Edits to a minibinder against a Neurorickettsia BolA family protein

Target, the BolA family protein from Neorickettsia: MSIDESARSEQIKNSICNFLNVIFCEVKNVSEDHIGHVNHSQDSHFEVIVVSPSFTGLSKISRHRMIFKILDEHFKLGLHALSMKLWTEDEYKNQ

Starting minibinder, 63 residues: QERPPTMEEINAFLEDIEDHYPNAVRRARREIERLGGDLEAIRDYVEGLLDKAPAAFAELDQQ

In silico complex, binder last:
Amino acid sequence: MSIDESARSEQIKNSICNFLNVIFCEVKNVSEDHIGHVNHSQDSHFEVIVVSPSFTGLSKISRHRMIFKILDEHFKLGLHALSMKLWTEDEYKNQ
Amino acid sequence: QERPPTMEEINAFLEDIEDHYPNAVRRARREIERLGGDLEAIRDYVEGLLDKAPAAFAELDQQ
Repeated sequence: MSIDESARSEQIKNSICNFLNVIFCEVKNVSEDHIGHVNHSQDSHFEVIVVSPSFTGLSKISRHRMIFKILDEHFKLGLHALSMKLWTEDEYKNQ
Repeated sequence: QERPPTMEEINAFLEDIEDHYPNAVRRARREIERLGGDLEAIRDYVEGLLDKAPAAFAELDQQ
């Protein structure tokens, strides 16, 4: 059994940070919160918070499209489910 | 300050994820058709999927 959960989280973070100008990026493996789910496996469920000026003027959907395109290779390699909080700095400050 | 998405953006998003979640996209397109061009309801539905648990598209795809 592989338990190298931080390696995939770090790979996801690096991919996002290499493509976008980020103020803040956090990637969390949350697969343990979904134990018992039919599609559960190690390294299957992640939460991502990205704060970036690149999201200014973009709809929530357009921001999600950007992240899906950046992470396309990760989905091919086993990333299954991804929750995203995608904010500008002003939006993040109002959380 | 999010602006509401256009129908063009919604369709482009579904195209982007279709390779990853083909059954979920087919189900989402059926729901969008059922909503009958009610753009506000369609926006609420799609953004609701984006706001739900990380597995929402993966779970929908398994049904």

The site centered on a helical stretch of the target, where hydrophobic Ile61 and Phe68 lay among Lys60, His64 and Arg65, and extended to Phe75 and the segment from His80 to Ser83. The binder met it mainly with helices 1 and 3 and nearby loops. Nothing was tested at the bench, so all structures and effects on binding here are computed predictions. Each trial was built on the running best and compared with it.

Trial 1, E2P in the binder's N-terminal loop, increased predicted affinity. Glu2 had only grazed target Arg63 and Glu91, whereas proline settled against both, plus Ser59 and Lys60. Binder Arg3 and Glu9 also gained hydrogen bonds, suggesting that the rigid ring helped position this end of the chain. E2P was kept.

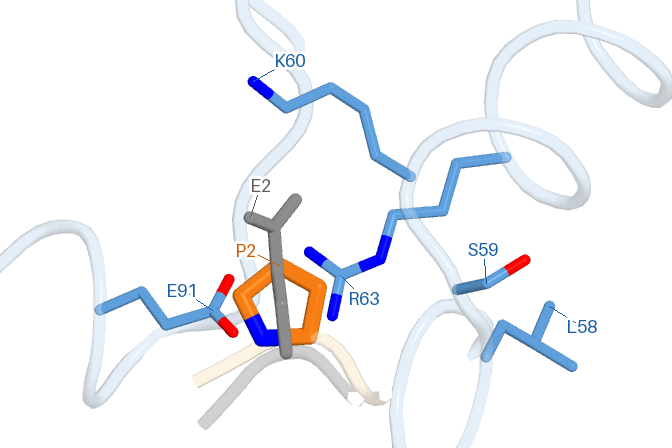
E2P beside target Ser59, Lys60, Arg63 and Glu91, with the old side chain gray, the new one orange and target residues blue. Only one of the repeated predictions is pictured each time, with dashes for its possible hydrogen bonds; the text follows the consensus of the predictions, so the two can differ.

Trial 2 combined E9Q in helix 1 with E47Y in helix 3 and was predicted to weaken binding. Tyrosine reached target Lys60 and Ile61, but Gln9 lost the hydrogen bonds to target Ser59 and Ser62, and the binder's N-terminal loop shed contacts. Those losses may have outweighed the new packing.

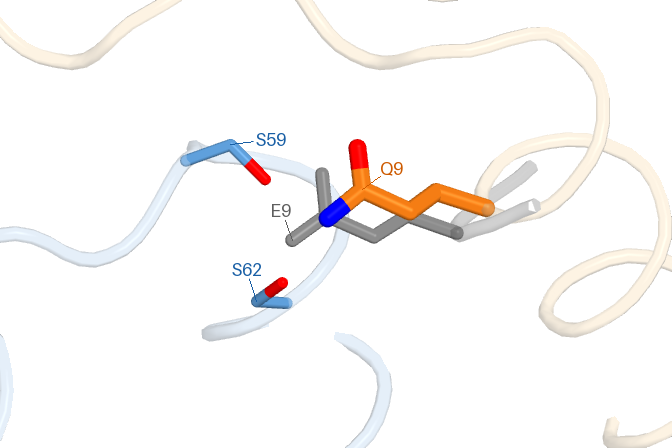
E9Q with target Ser59 and Ser62.

In trial 3, E47I alone decreased predicted affinity. The binder's glutamate had brushed target Lys60, while isoleucine found no lasting partner. Even a loosely placed negative charge may be useful beside that lysine.

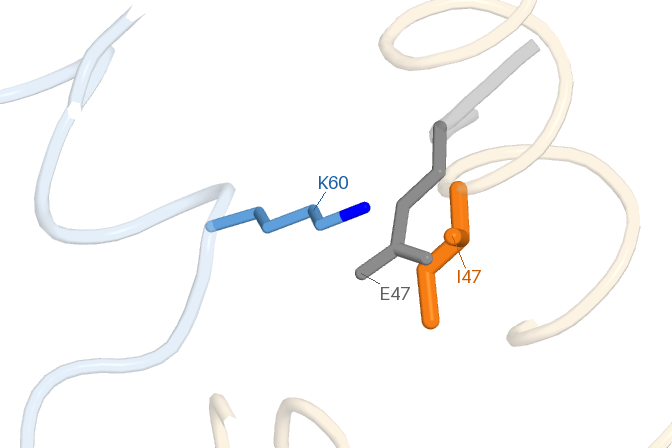
E47I with target Lys60.

Trial 4 made two loop edits, R3Q/A55G, and left predicted affinity about the same. Gln3 gave up a hydrogen bond to the backbone of target Gly57, and Gly55 stayed as peripheral as alanine. New packing between binder Asp51 and target Lys60 may have compensated. Neither edit was kept.

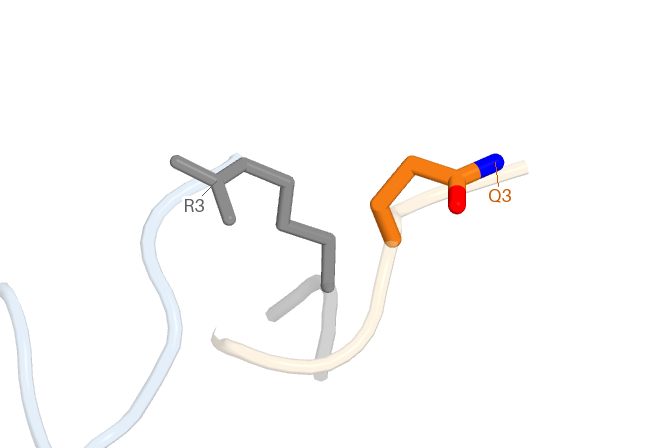
R3Q, with the old binder laid onto the new pose.

Q1Y, at the binder's N-terminus in trial 5, was expected to reduce affinity. Both side chains merely skimmed target Glu91, so the contacts offer no explanation.

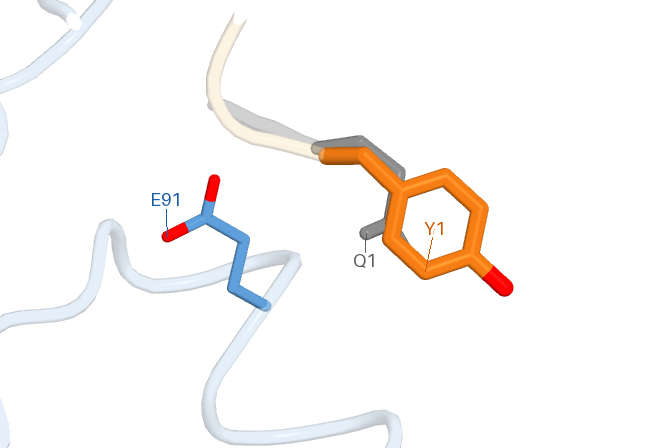
Q1Y with target Glu91.

Trial 6 put F13Q into helix 1, and predicted affinity decreased sharply. Phe13 had rested against target Ile61, Arg65 and Phe68, and the variant could not be placed reliably on the target. A polar amide is probably a poor substitute for a broad ring covering hydrophobic side chains.

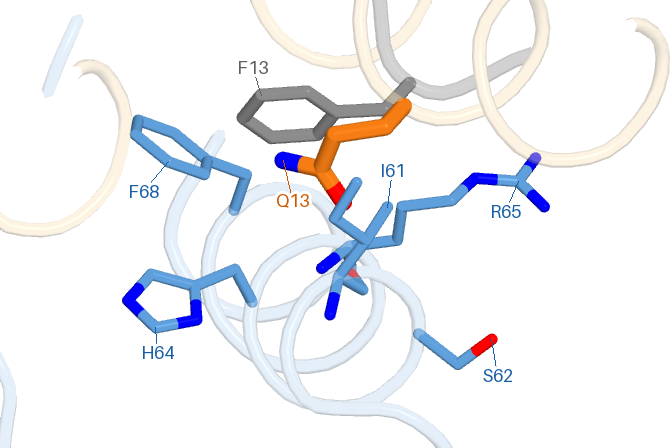
F13Q laid onto the earlier design's pose, near target Ile61, His64, Arg65 and Phe68.

F13E, in trial 7, was also predicted to be severely damaging, and no dependable binding mode emerged. Glutamate could in principle pair with target Arg65, but that apparently could not repay losing the ring and placing a charge between target Ile61 and Phe68.

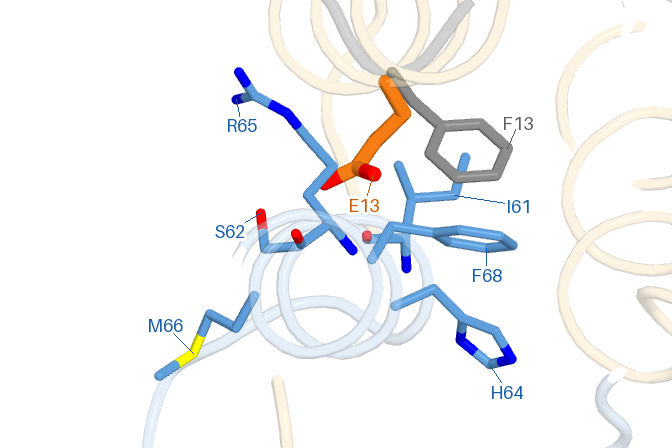
F13E laid onto the earlier design's pose, near target Ile61, Arg65 and Phe68.

Trial 8, E9D/F13S, was expected to reduce affinity greatly. It shortened the acid that had reached target Ser59 and Ser62 and replaced the ring with a small polar group, leaving the complex uncertain. The edits were not separated, though the previous two trials suggest that losing Phe13 could suffice.

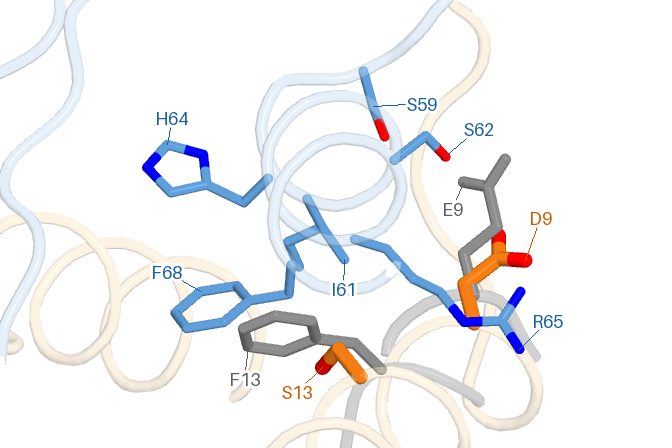
E9D/F13S with target Ser59, Ile61, Ser62, Arg65 and Phe68.

Trial 9 paired the loop edits Q1N/A55S and was predicted to strengthen binding. Asn1 grazed target Glu91 as glutamine had. Position 55 shifted from faint contact with target His45, Ala81 and Leu82 to equally faint contact with Leu82 and Ser83. These contacts do not account for the gain, and both edits entered the running best together.

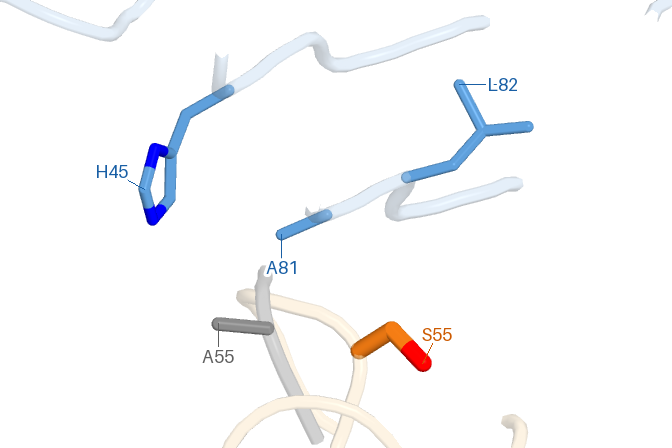
A55S with target His45, Ala81 and Leu82.

With Y21N, in the loop after helix 1, trial 10 produced a large decrease in predicted affinity. Tyrosine had leaned on target Phe68 and hydrogen-bonded to the backbone of target His80. Asparagine did neither, presumably being too short, and binder Ile17, His20 and Pro54 lost packing too.

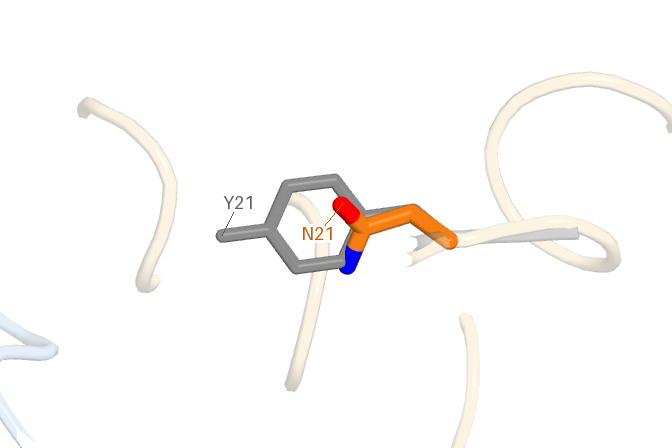
Y21N, with the old binder laid onto the new pose.

Trial 11, A12M in helix 1, was predicted to be tolerated, with no clear change. Methionine lay against target Arg65, which alanine had hardly reached, and binder Pro54 picked up target Val30. Extra contact with a flexible surface arginine may be worth little. The running best retained Ala12.

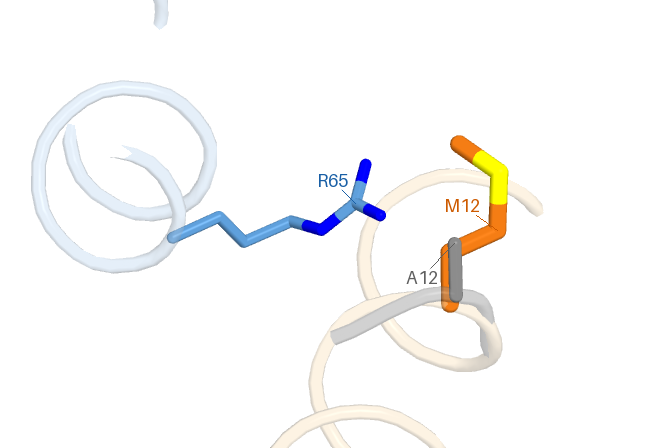
A12M with target Arg65.

Trial 12 introduced H20W/Y21R where helix 1 ends, and predicted affinity decreased. Tryptophan preserved histidine's contact with target Phe75. Arginine preserved the hydrogen bond to the backbone of target His80, but not the packing against target Phe68. That missing aromatic contact is a plausible cause, although the bulkier Trp20 may have contributed.

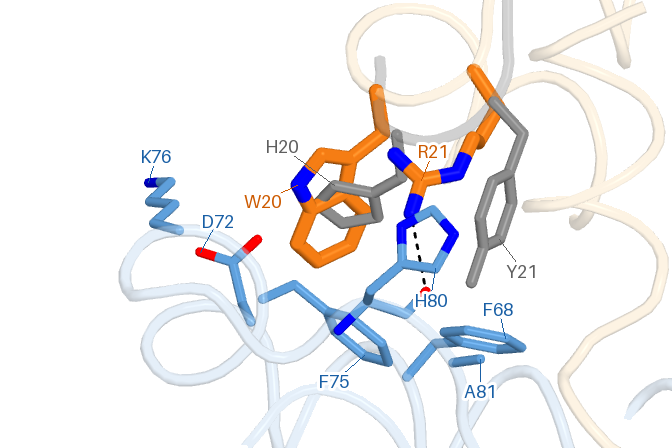
H20W/Y21R with target Phe68, Asp72, Phe75 and His80.

E9N/K52L, in trial 13, was expected to reduce affinity. The shorter, neutral Asn9 lost the hydrogen bond to target Ser62, while Leu52, in the loop after helix 3, lost lysine's fleeting contact with target Ser83. Binder Pro2 also lost its packing. The pattern resembled trial 2, again with a second edit clouding the cause.

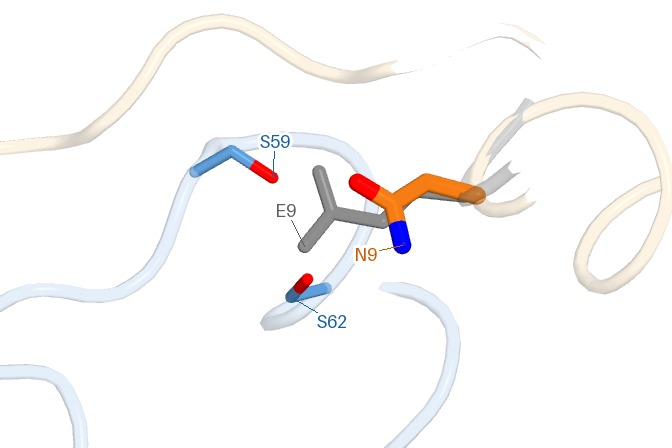
E9N with target Ser59 and Ser62.

Trial 14, H20G, was predicted to weaken binding drastically. His20 had sat against target Phe75, and with glycine the bound arrangement became unreliable. Removing the side chain probably cost that packing and may also have frayed the end of helix 1.

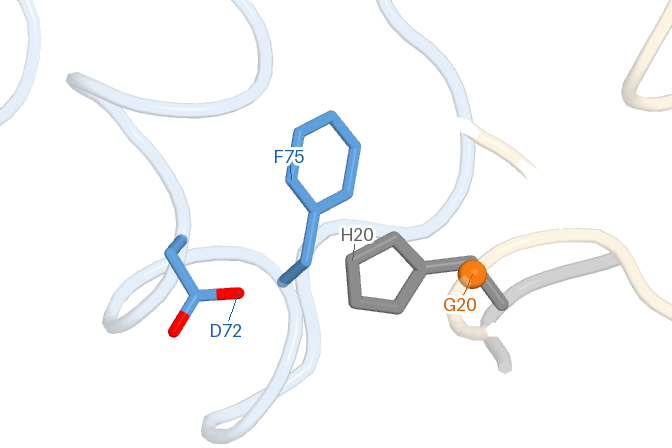
H20G with target Asp72 and Phe75.

In trial 15, L50N/P54S, in helix 3 and the following loop, was predicted to be highly damaging. Leu50 had covered target Lys60, Ile61 and His64, whereas asparagine engaged only His64, and binder Ile10 also lost touch with Ile61. Ser54 left target His34 for Phe68 and Leu82, hydrogen-bonding to the latter's backbone. New polar bonds apparently could not replace the hydrophobic cover.

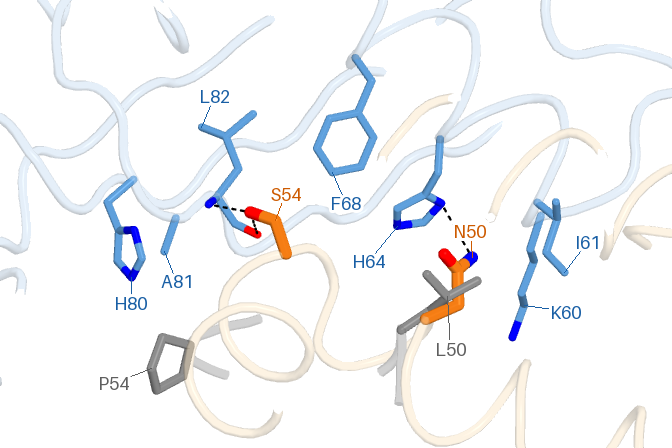
L50N/P54S near target Lys60, Ile61, His64 and Leu82, with the old binder laid onto the new pose.

Trial 16 tested P54T alone, which decreased predicted affinity. Proline had rested on target His34, while threonine only skimmed target Ser83. The ring may both supply contact and hold the binder's loop in shape.

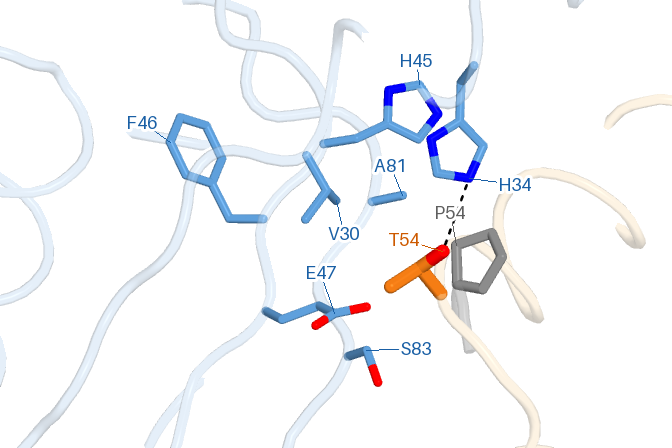
P54T with target Val30, His34 and Ser83.

P2W, in trial 17, was predicted to weaken binding. Tryptophan retained target Lys60 but lost proline's contacts with Ser59 and Arg63. A compact, constrained residue seems to fit here better than a large one.

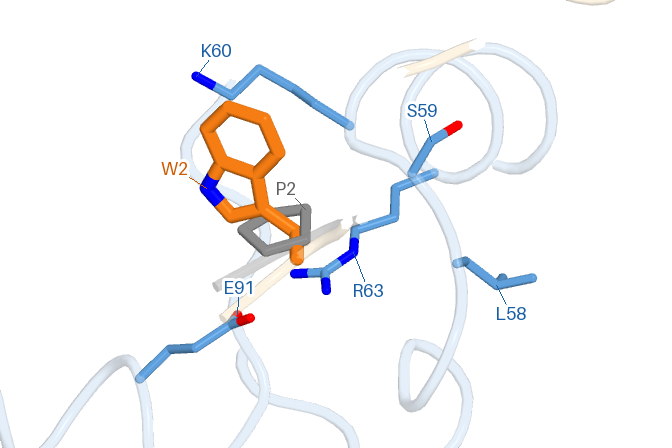
P2W with target Ser59, Lys60 and Arg63.

Trial 18, D16A in helix 1, was expected to enhance affinity. A salt bridge to target Arg65 gave way to packing against Arg65 and Lys69. The backbone of binder Ala12 gained a hydrogen bond to that arginine, and Phe13 reached target His64, though Glu9 lost its bond to target Ser62. An exposed salt bridge can be worth little, and helix-favoring alanine may have allowed a closer fit. D16A was carried forward.

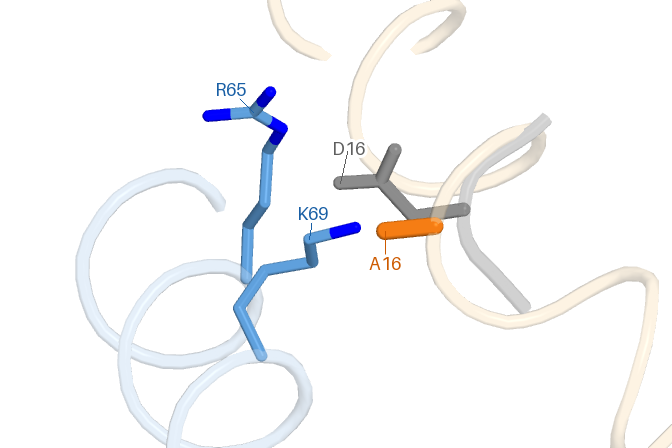
D16A with target Arg65 and Lys69.

Trial 19 combined P4E in the N-terminal loop with A28I in helix 2 and was predicted to be advantageous. Position 4 still only brushed target Ser59, position 28 remained off the interface, and binder Gln62 lost contact with target Val38, so the contacts leave the gain unexplained. Attraction to the basic site or better packing within the binder are possibilities. Both edits were kept.

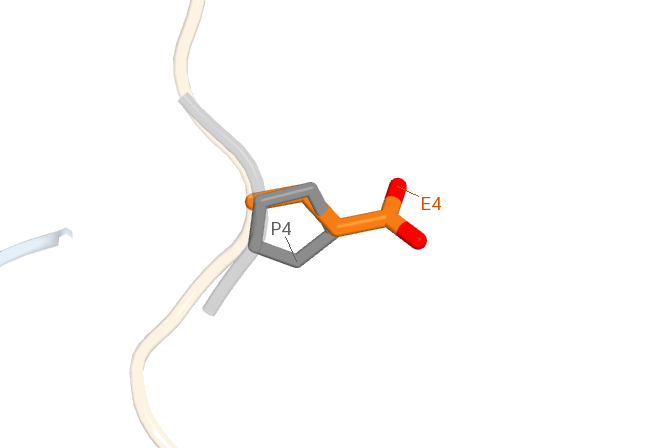
P4E in the binder.

The overall best design carried Q1N/E2P/P4E/D16A/A28I/A55S, with a confidently modelled interface and predicted affinity far above that of the start.

Final sequence: NPREPTMEEINAFLEAIEDHYPNAVRRIRREIERLGGDLEAIRDYVEGLLDKAPSAFAELDQQ

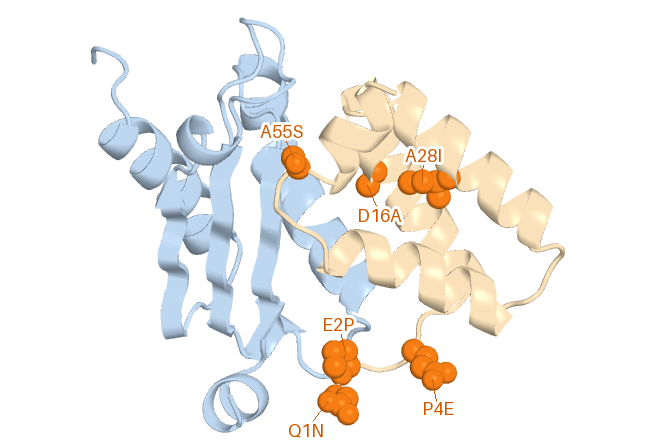
The final complex, with the target pale blue, the binder pale orange and side chains that differ from the start as orange spheres.

For this target, the predictions favor a hydrophobic center with aromatic anchors. Binder Phe13 spanned target Ile61 and Phe68, with binder Pro5, Ile10, Val46 and Leu50 surrounding the former and Ile17 and Tyr21 meeting the latter. Binder position 21 is best served by a ring that can also hydrogen-bond to the backbone of target His80, and position 20 by a side chain such as histidine that reaches target Phe75.

Around that center, they favor prolines at binder positions 2 and 54, glutamate at 9 facing the target's serines, acids at 47 and 51 near target Lys60, and alanine over aspartate at 16. They argue against polar replacements for binder Phe13, shrinking His20 or Tyr21, and trading hydrophobic cover for hydrogen bonds. Adding aromatic bulk at the binder's first two positions is likewise expected to reduce affinity.